Student: A phenylalanine on a loop stands out at this site on bacterial Immunity protein 26. How does a 67-residue minibinder engage it?

Target: MAIRKEGAFIEILLPNGMFSYGRILAKASFAFYNIYSENKILDLEFIKNAEIIFINSVYKYAISKNRWIIIGIIELEPNLRVLPMEFIQDTFNYNQIELYDPNTGEIKQSQKSECLGLERAAVWEPEHIEDRIIDYFEGRLNVWYESLKIKD

Starting binder: RFEFSPDEQNVVEQLEKKYGIPEDFFENMSPIEFRAFLVEALRRARANDDEELVELLEKQIEELREQ

Here is the predicted structure of the unmutated complex.
């Protein structure tokens, strides 16, 4: 059983046969890199220097059941040691907005203008993350991400 | 519609009971929407000083991460 370690790089074999890459962060969070390749990549520094397209919490079984494979580890750079805030929008009052801090578990009042660029506080299945990655690189809307967008 | 585990069903029953949520509210919810709703519910439980529900939700959210 694979053990989750902060700073580890993960290789994701997508359902369509392409490879993508991610990084293990604190808590249950992962960063996903702007990499979409027909061939495996072994150069961790190349992966590390790619842009991150999104960060989400994902079920631990992505690692523990060997769905995503650890290919090496580099000490996590400072800007990735602090997880970004996530938003909460009340299901019954769309103007009621809070920010969830995944680093501490704290919640504080906010407003829609502060949610730009943030993910909704949620835990993703790895299969849905894989679909989101494919949709991103293929230029399509992702049904799971769309369902989690802030509502007007 | 996805089916709730026994622990998830217990959380759903507490939320329906304590917040008067309609019976069919959870029937149309996708798995990812449900997990997002758990974090929203935690916010409500804390705002209402409902320590029992806070502990239940914190445990459930952590257990989901550990699966």
């Amino acid at each position: 059983m694979a053990i989750r370690k902060e700073g580890a790089f993960i290789e994701i074999l997508l359902p369509n046969g392409m490879f993508s890459y991610g990084r293990i962060l604190a808590k249950a969070s992962f960063a996903f890199y702007n990499i979409y390749s027909e061939n495996k990549i072994l150069d961790l520094e190349f992966i590390k220097n790619a842009e991150i397209i999104f960060i989400n919490s994902v079920y631990k079984y992505a690692i523990s059941k060997n769905r995503w494979i650890i290919i090496g580890i580099i000490e996590l750079e400072p800007n990735l040691r602090v997880l970004p805030m996530e938003f909460i929008q009340d299901t019954f009052n769309y103007n009621q907005i809070e920010l969830y801090d995944p680093n501490t578990g704290e919640i504080k009042q906010s407003q829609k203008s502060e949610c730009l660029g943030l993910e909704r506080a949620a835990v993703w299945e790895p299969e849905h993350i894989e679909d989101r990655i494919i949709d991103y690189f293929e230029g399509r809307l992702n049904v799971w991400y769309e369902s989690l967008k802030i509502k007007d | 519609r996805f089916e709730f585990s026994p622990d998830e069903q217990n959380v759903v029953e507490q939320l329906e009971k304590k917040y008067g949520i309609p019976e069919d509210f959870f029937e149309n919810m996708s798995p990812i929407e449900f997990r997002a709703f758990l974090v929203e519910a935690l916010r409500r439980a804390r705002a209402n000083d409902d320590e029992e529900l806070v502990e239940l939700l914190e445990k459930q959210i952590e257990e989901l991460r550990e699966q």

Tutor: That is target Phe92, which meets binder Phe25 and Arg44, while binder helix 3 supplies most of the interface. Every structure and binding outcome here is computed rather than measured.

Student: Does the first trial, E40R, bind less or more avidly than the start?

Tutor: Less avidly, by prediction, with no reliable pose. Binder Glu40 in helix 3 hydrogen-bonds to target Thr91. Arginine might seem to suit the nearby target Asp90, but those hydrogen bonds probably matter more.

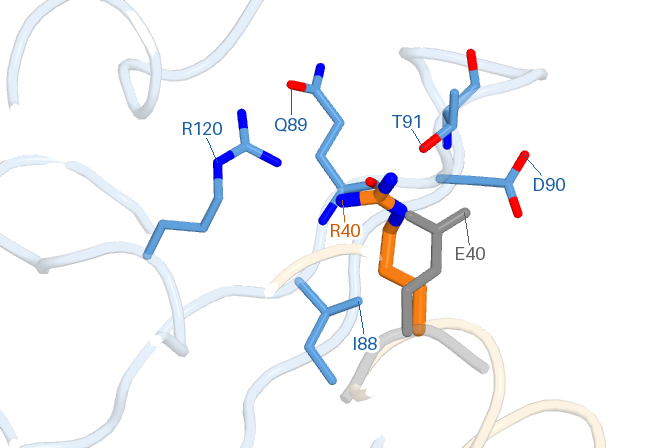
E40R overlaid on the earlier pose, old side chain gray and new orange, with target Asp90, Thr91 and neighbors blue. Only one of the repeated predictions is pictured each time, with dashes for its possible hydrogen bonds; some don't hold up in repeat predictions, and the text doesn't count them.

Student: What does A36V+E66M do to affinity?

Tutor: It reduces predicted affinity, and placement becomes uncertain. Binder Ala36 lies against target Arg120 and Ala122, while Glu66 in helix 4 only grazes target Lys60. Branched valine may crowd the interface, though neither mutation is isolated.

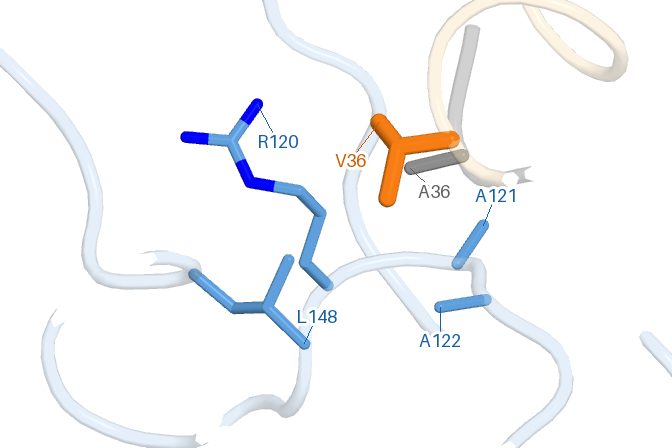
A36V beside target Arg120 and Ala122.

Student: Does A36F+R44H+E66R bind less well than the incumbent?

Tutor: Yes, less well in the model, with no dependable pose. Phenylalanine may be too bulky at binder position 36, and histidine probably forfeits Arg44's salt bridge to target Asp90.

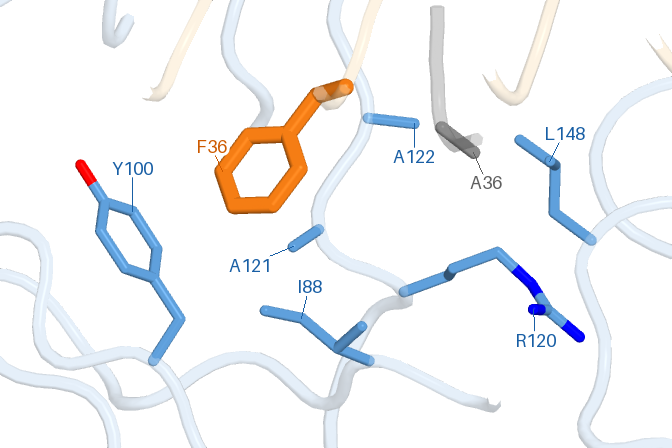
A36F near target Arg120, Ala121 and Ala122.

Student: Would E33L+V39F give me a better binder?

Tutor: Yes, a far better one by prediction, and it becomes the incumbent. Binder Phe39 keeps valine's contacts with target Ile88, Tyr100 and Ala121 and adds Ala122 and Val123, plausibly filling a hydrophobic pocket. Binder Leu33 also rests on target Ser147, which glutamate only brushed, so either could contribute.

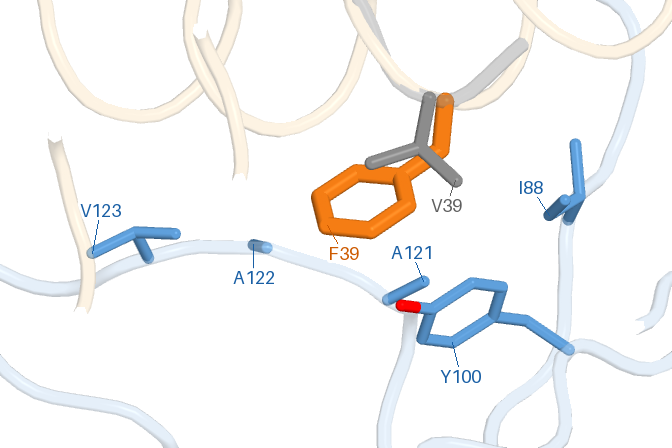
V39F among target Ile88, Tyr100 and Val123.

Student: Does F39S+R44K+Q67Y improve recognition?

Tutor: No, predicted recognition worsens greatly, leaving no trustworthy pose. Little serine presumably empties the pocket, although the changes to binder Arg44's salt bridge and the loosely touching terminal Gln67 may contribute.

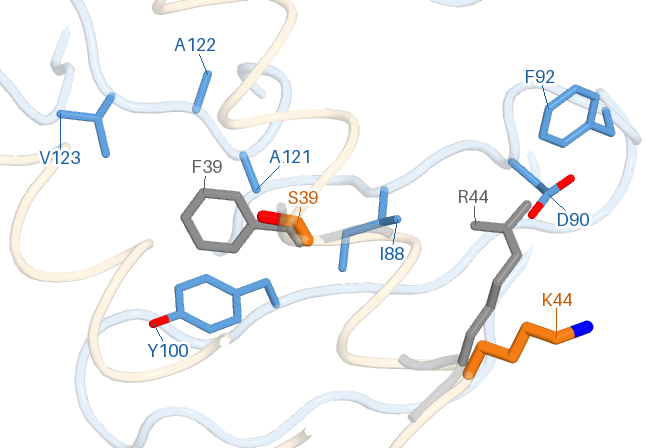
F39S+R44K overlaid on the earlier pose near target Asp90 and Tyr100.

Student: Is the binder worse after L33M+F39I+E40W?

Tutor: Yes, it is predicted to bind far worse and cannot be placed reliably. Losing both the pocket-filling ring and the glutamate that bonds target Thr91 is a plausible cause.

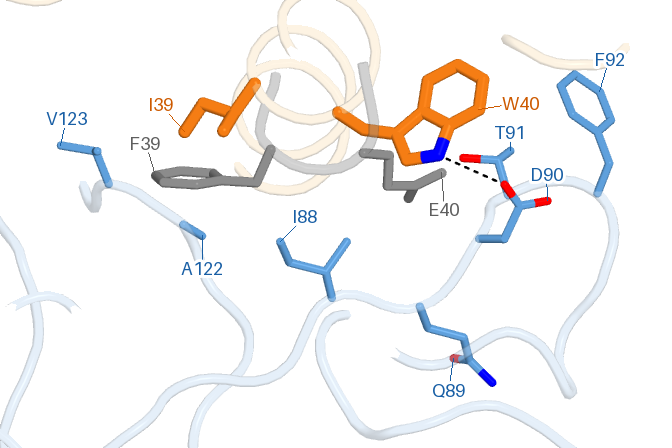
F39I+E40W near target Ile88, Thr91 and Val123.

Student: Does L33A+F37L+R43E bind less or more avidly?

Tutor: Far less avidly in the model, with no settled pose. Binder Arg43 pairs with target Asp90 and Glu98, which would likely repel glutamate. The other mutations shrink side chains resting on target Ser147 and Phe92.

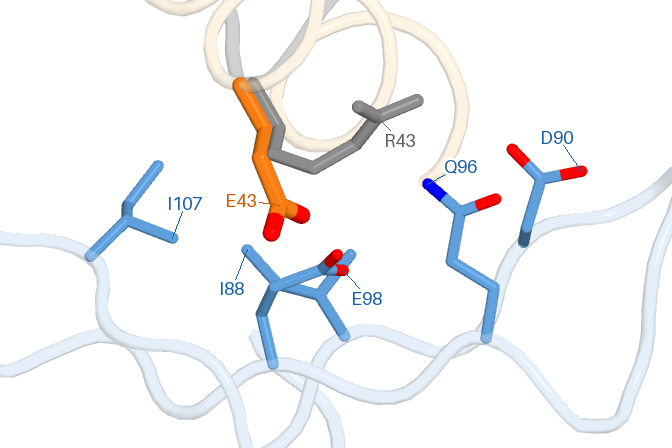
R43E overlaid on the earlier pose near target Asp90 and Glu98.

Student: What does R43M+Q67H do to affinity?

Tutor: It reduces computed affinity. Binder Met43 lies against target Asp90 and Glu98 but cannot form arginine's salt bridges, and binder Phe39 loses target Val123. Binder position 67 stays marginal, so the missing charge may be responsible.

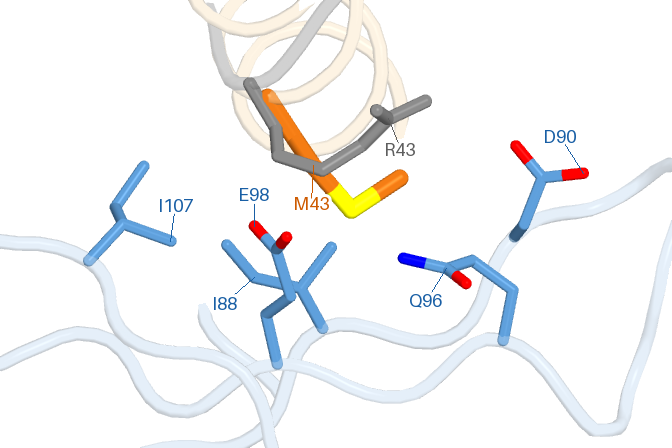
R43M beside target Asp90, Gln96 and Glu98.

Student: Does E40Y+R46K+Q67S bind less well?

Tutor: Yes, far less well by prediction, and its position is unresolved. The mutations endanger hydrogen bonds from binder Glu40 to target Thr91 and from binder Arg46 to the backbone of target Gly105.

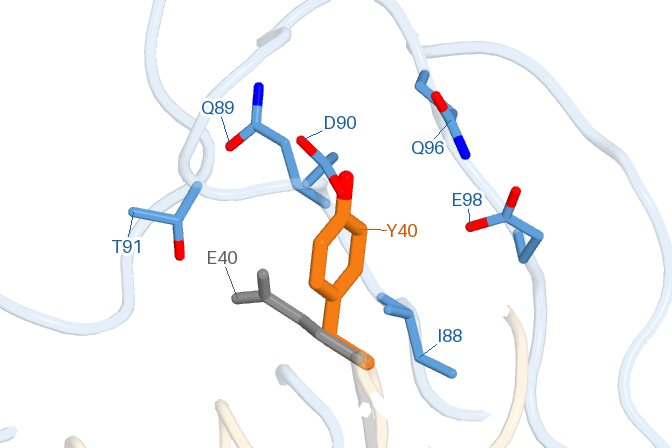
E40Y overlaid on the earlier pose near target Asp90 and Thr91.

Student: Would F39L give me a better binder?

Tutor: No, a far worse one in the model, lacking a credible pose. This trial isolates binder Phe39. Leucine is hydrophobic too, so the pocket around target Ile88 and Tyr100 apparently favors the ring's size and flat shape.

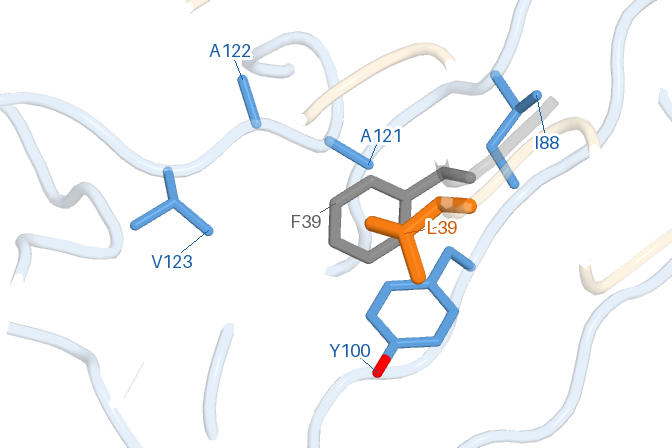
F39L among target Ile88, Tyr100 and Val123.

Student: Does I32L improve recognition?

Tutor: No, predicted recognition is about the same, and the incumbent stays. Binder Leu32, early in helix 3, keeps target Trp124 and Leu148 and adds Trp144. Binder Arg35 loses its salt bridge to target Glu125, perhaps offsetting that.

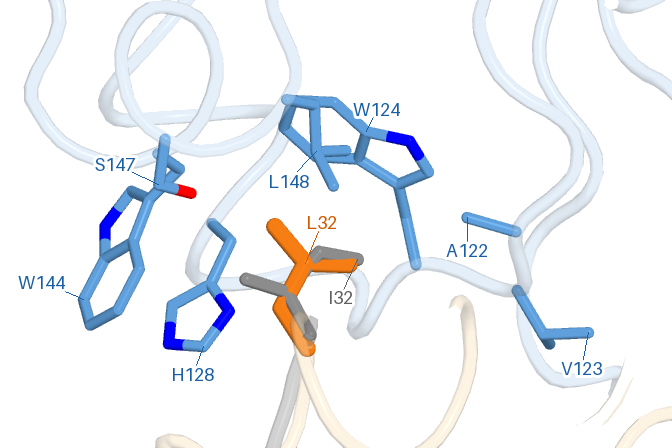
I32L beside target Trp124, Trp144 and Leu148.

Student: Is the binder worse after R35K+A36F+E40Q?

Tutor: Yes, modelled binding is far worse, with no reliable placement. Binder Arg35's bonds to target Tyr59 and Glu125 are at risk, as are Glu40's to target Thr91, and position 36 again gains bulk. The effects cannot be separated.

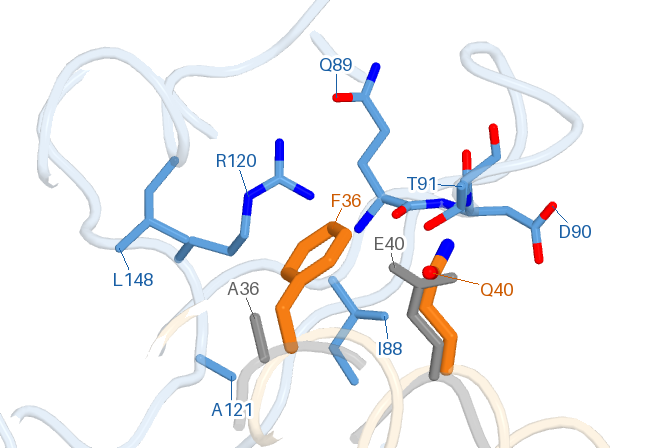
A36F+E40Q overlaid on the earlier pose near target Thr91 and Arg120.

Student: Does P31I+I32L+L33E bind less or more avidly?

Tutor: Far more avidly by prediction, making it the incumbent. Binder Ile31 grazes target His128 as well as Glu125, binder Leu32 adds target Trp144, and the restored Glu33 eases off target Ser147. Helix 4 gains backbone hydrogen bonds to target Lys60, while bonds to target Tyr59, Asp90 and Tyr100 disappear. I32L alone is neutral, and these contacts do not explain so large a gain.

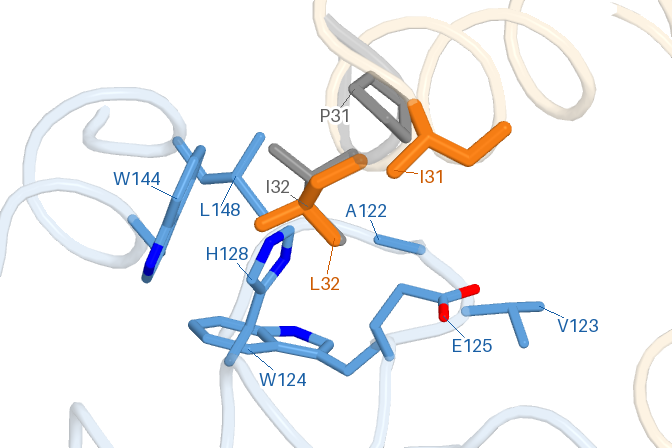
P31I+I32L near target Glu125, His128 and Trp144.

Student: What does I31M+F39M+R65I do to affinity?

Tutor: It sharply reduces predicted affinity, and the pose is uncertain. Flexible methionine probably replaces binder Phe39 poorly, but Ile31 also changes, as does Arg65, which leans from helix 4 onto target Ala28 and Val123.

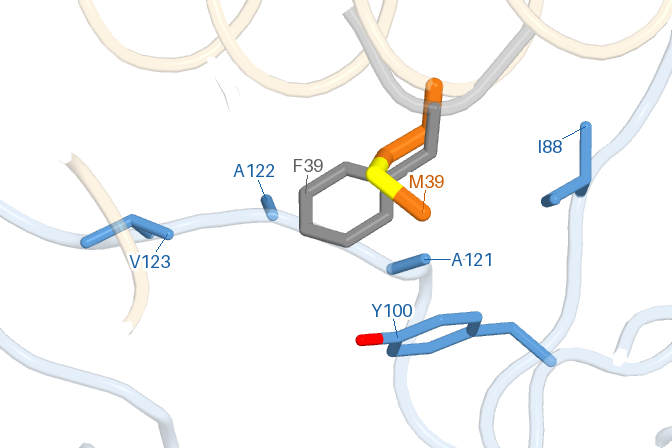
F39M among target Ile88, Tyr100 and Val123.

Student: Does R35K+F39Y+R65S bind less well?

Tutor: Yes, far less well in the model. Binder Tyr39 keeps phenylalanine's contacts but may bury its hydroxyl unfavorably. Binder Lys35 gains a hydrogen bond to target Tyr59 while losing Glu125 and Val123, and binder Ser65 trades target Val123 for Lys27. Any of these could matter.

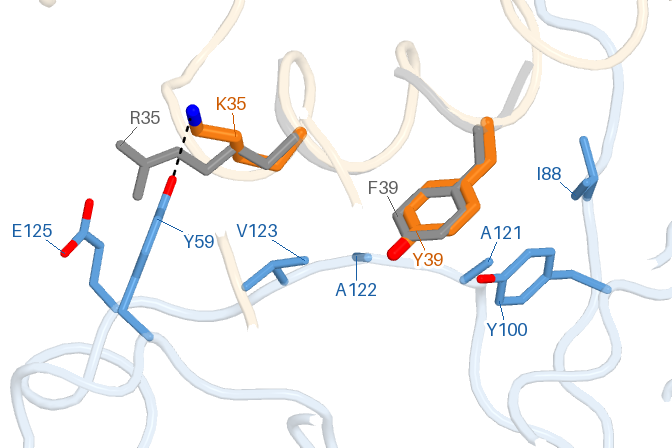
R35K+F39Y near target Tyr59, Tyr100 and Glu125.

Student: Would R35N give me a better binder?

Tutor: Yes, a better one by prediction, and it becomes the incumbent. Binder Asn35 gives up arginine's salt bridge to target Glu125 but hydrogen-bonds to target Tyr59 and the Val123 backbone. A short amide seems to fit better here than a long, charged side chain.

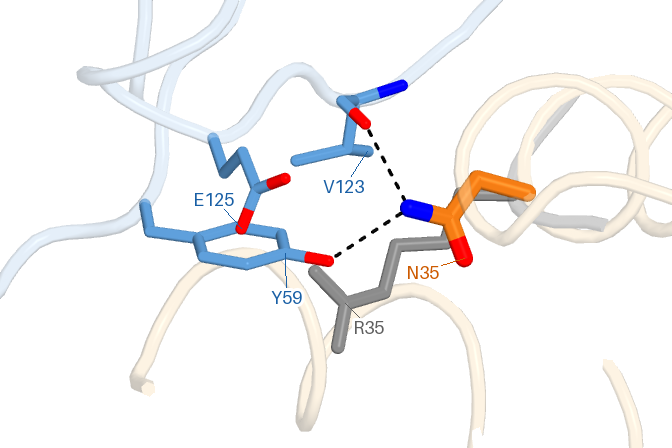
R35N beside target Tyr59, Val123 and Glu125.

Student: Does R43Y+R65Y+Q67Y improve recognition?

Tutor: No, computed recognition is about the same, so the incumbent stays. Binder Tyr43 swaps the salt bridge to target Glu98 for a hydrogen bond to target Gln109. Binder Tyr65 and Tyr67 lose some hydrogen bonds, while the latter adds packing against target Tyr61. These trades may cancel.

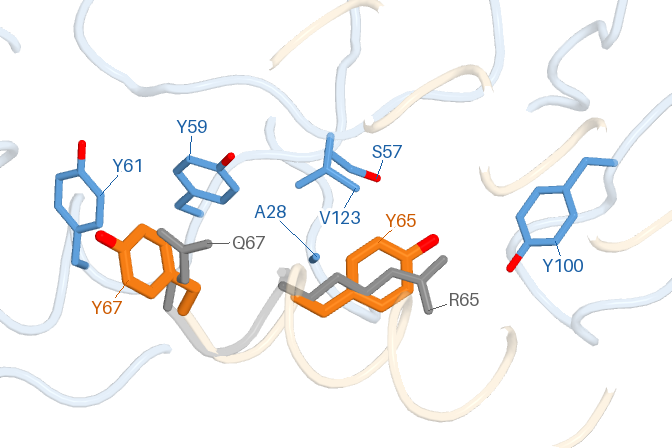
R65Y+Q67Y near target Ala28, Tyr59 and Tyr61.

Student: Is the binder worse after V11I+D24E+R65K?

Tutor: No, it is predicted to bind better, and all three carry forward. Binder Lys65 keeps target Ala28, Val123 and Lys60 but loses the hydrogen bond to Tyr100. Positions 11 and 24, in helices 1 and 2, make no lasting target contact, though binder Ile21 now meets target Phe92. The cause is unclear.

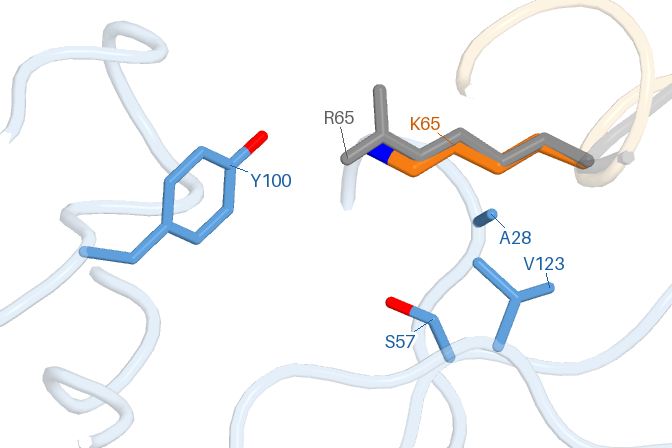
R65K beside target Ala28, Tyr100 and Val123.

Student: Does F26L+E27R bind less or more avidly?

Tutor: About equally by prediction, so neither is kept. Both helix 2 positions lack steady contact with the target before and after, which may explain it, although binder Phe37 newly reaches target Thr91.

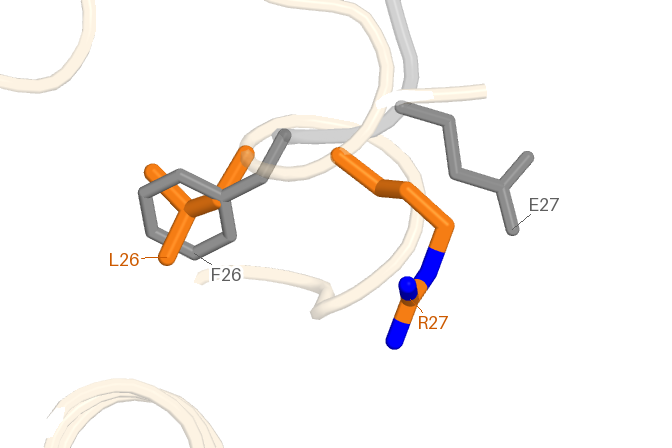
F26L+E27R, with no target residue close enough to draw.

Student: Which design comes out best overall?

Tutor: The one carrying V11I+D24E+P31I+I32L+R35N+V39F+R65K, predicted to bind far better than the start, with a confidently modelled interface.

Final binder: RFEFSPDEQNIVEQLEKKYGIPEEFFENMSILEFNAFLFEALRRARANDDEELVELLEKQIEELKEQ

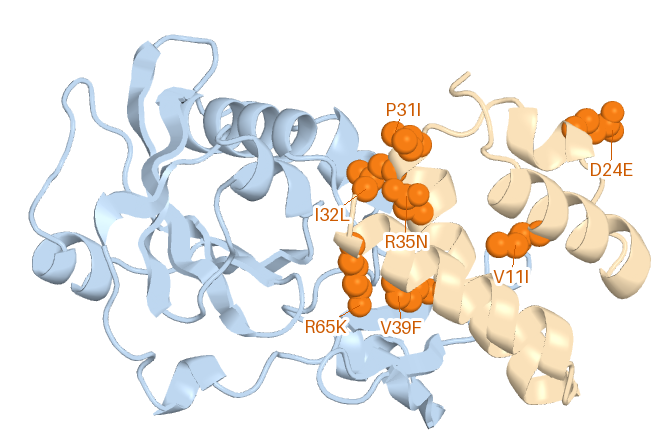
The final complex, target pale blue and binder pale orange, with side chains that differ from the start as orange spheres.

Student: What does this target want from a binder?

Tutor: The predictions favor an interface carried by helix 3, above all phenylalanine at binder position 39 against target Ile88, Tyr100 and Ala121 through Val123. Around it, they favor binder Asn35 for target Tyr59 and Val123, binder Glu40 for target Thr91, and leucine or isoleucine at 32 for target Trp124 and Leu148. Binder Arg43 and Arg44 suit target Glu98 and Asp90, although tyrosine at 43 is tolerated in one combination. The binder's far end adds backbone hydrogen bonds to target Lys60 and Tyr61.

They disfavor leucine at 39 and arginine at 40. Judging only from combined mutations, they also argue against the other replacements tried at those positions, against enlarging Ala36, and against glutamate or methionine at 43.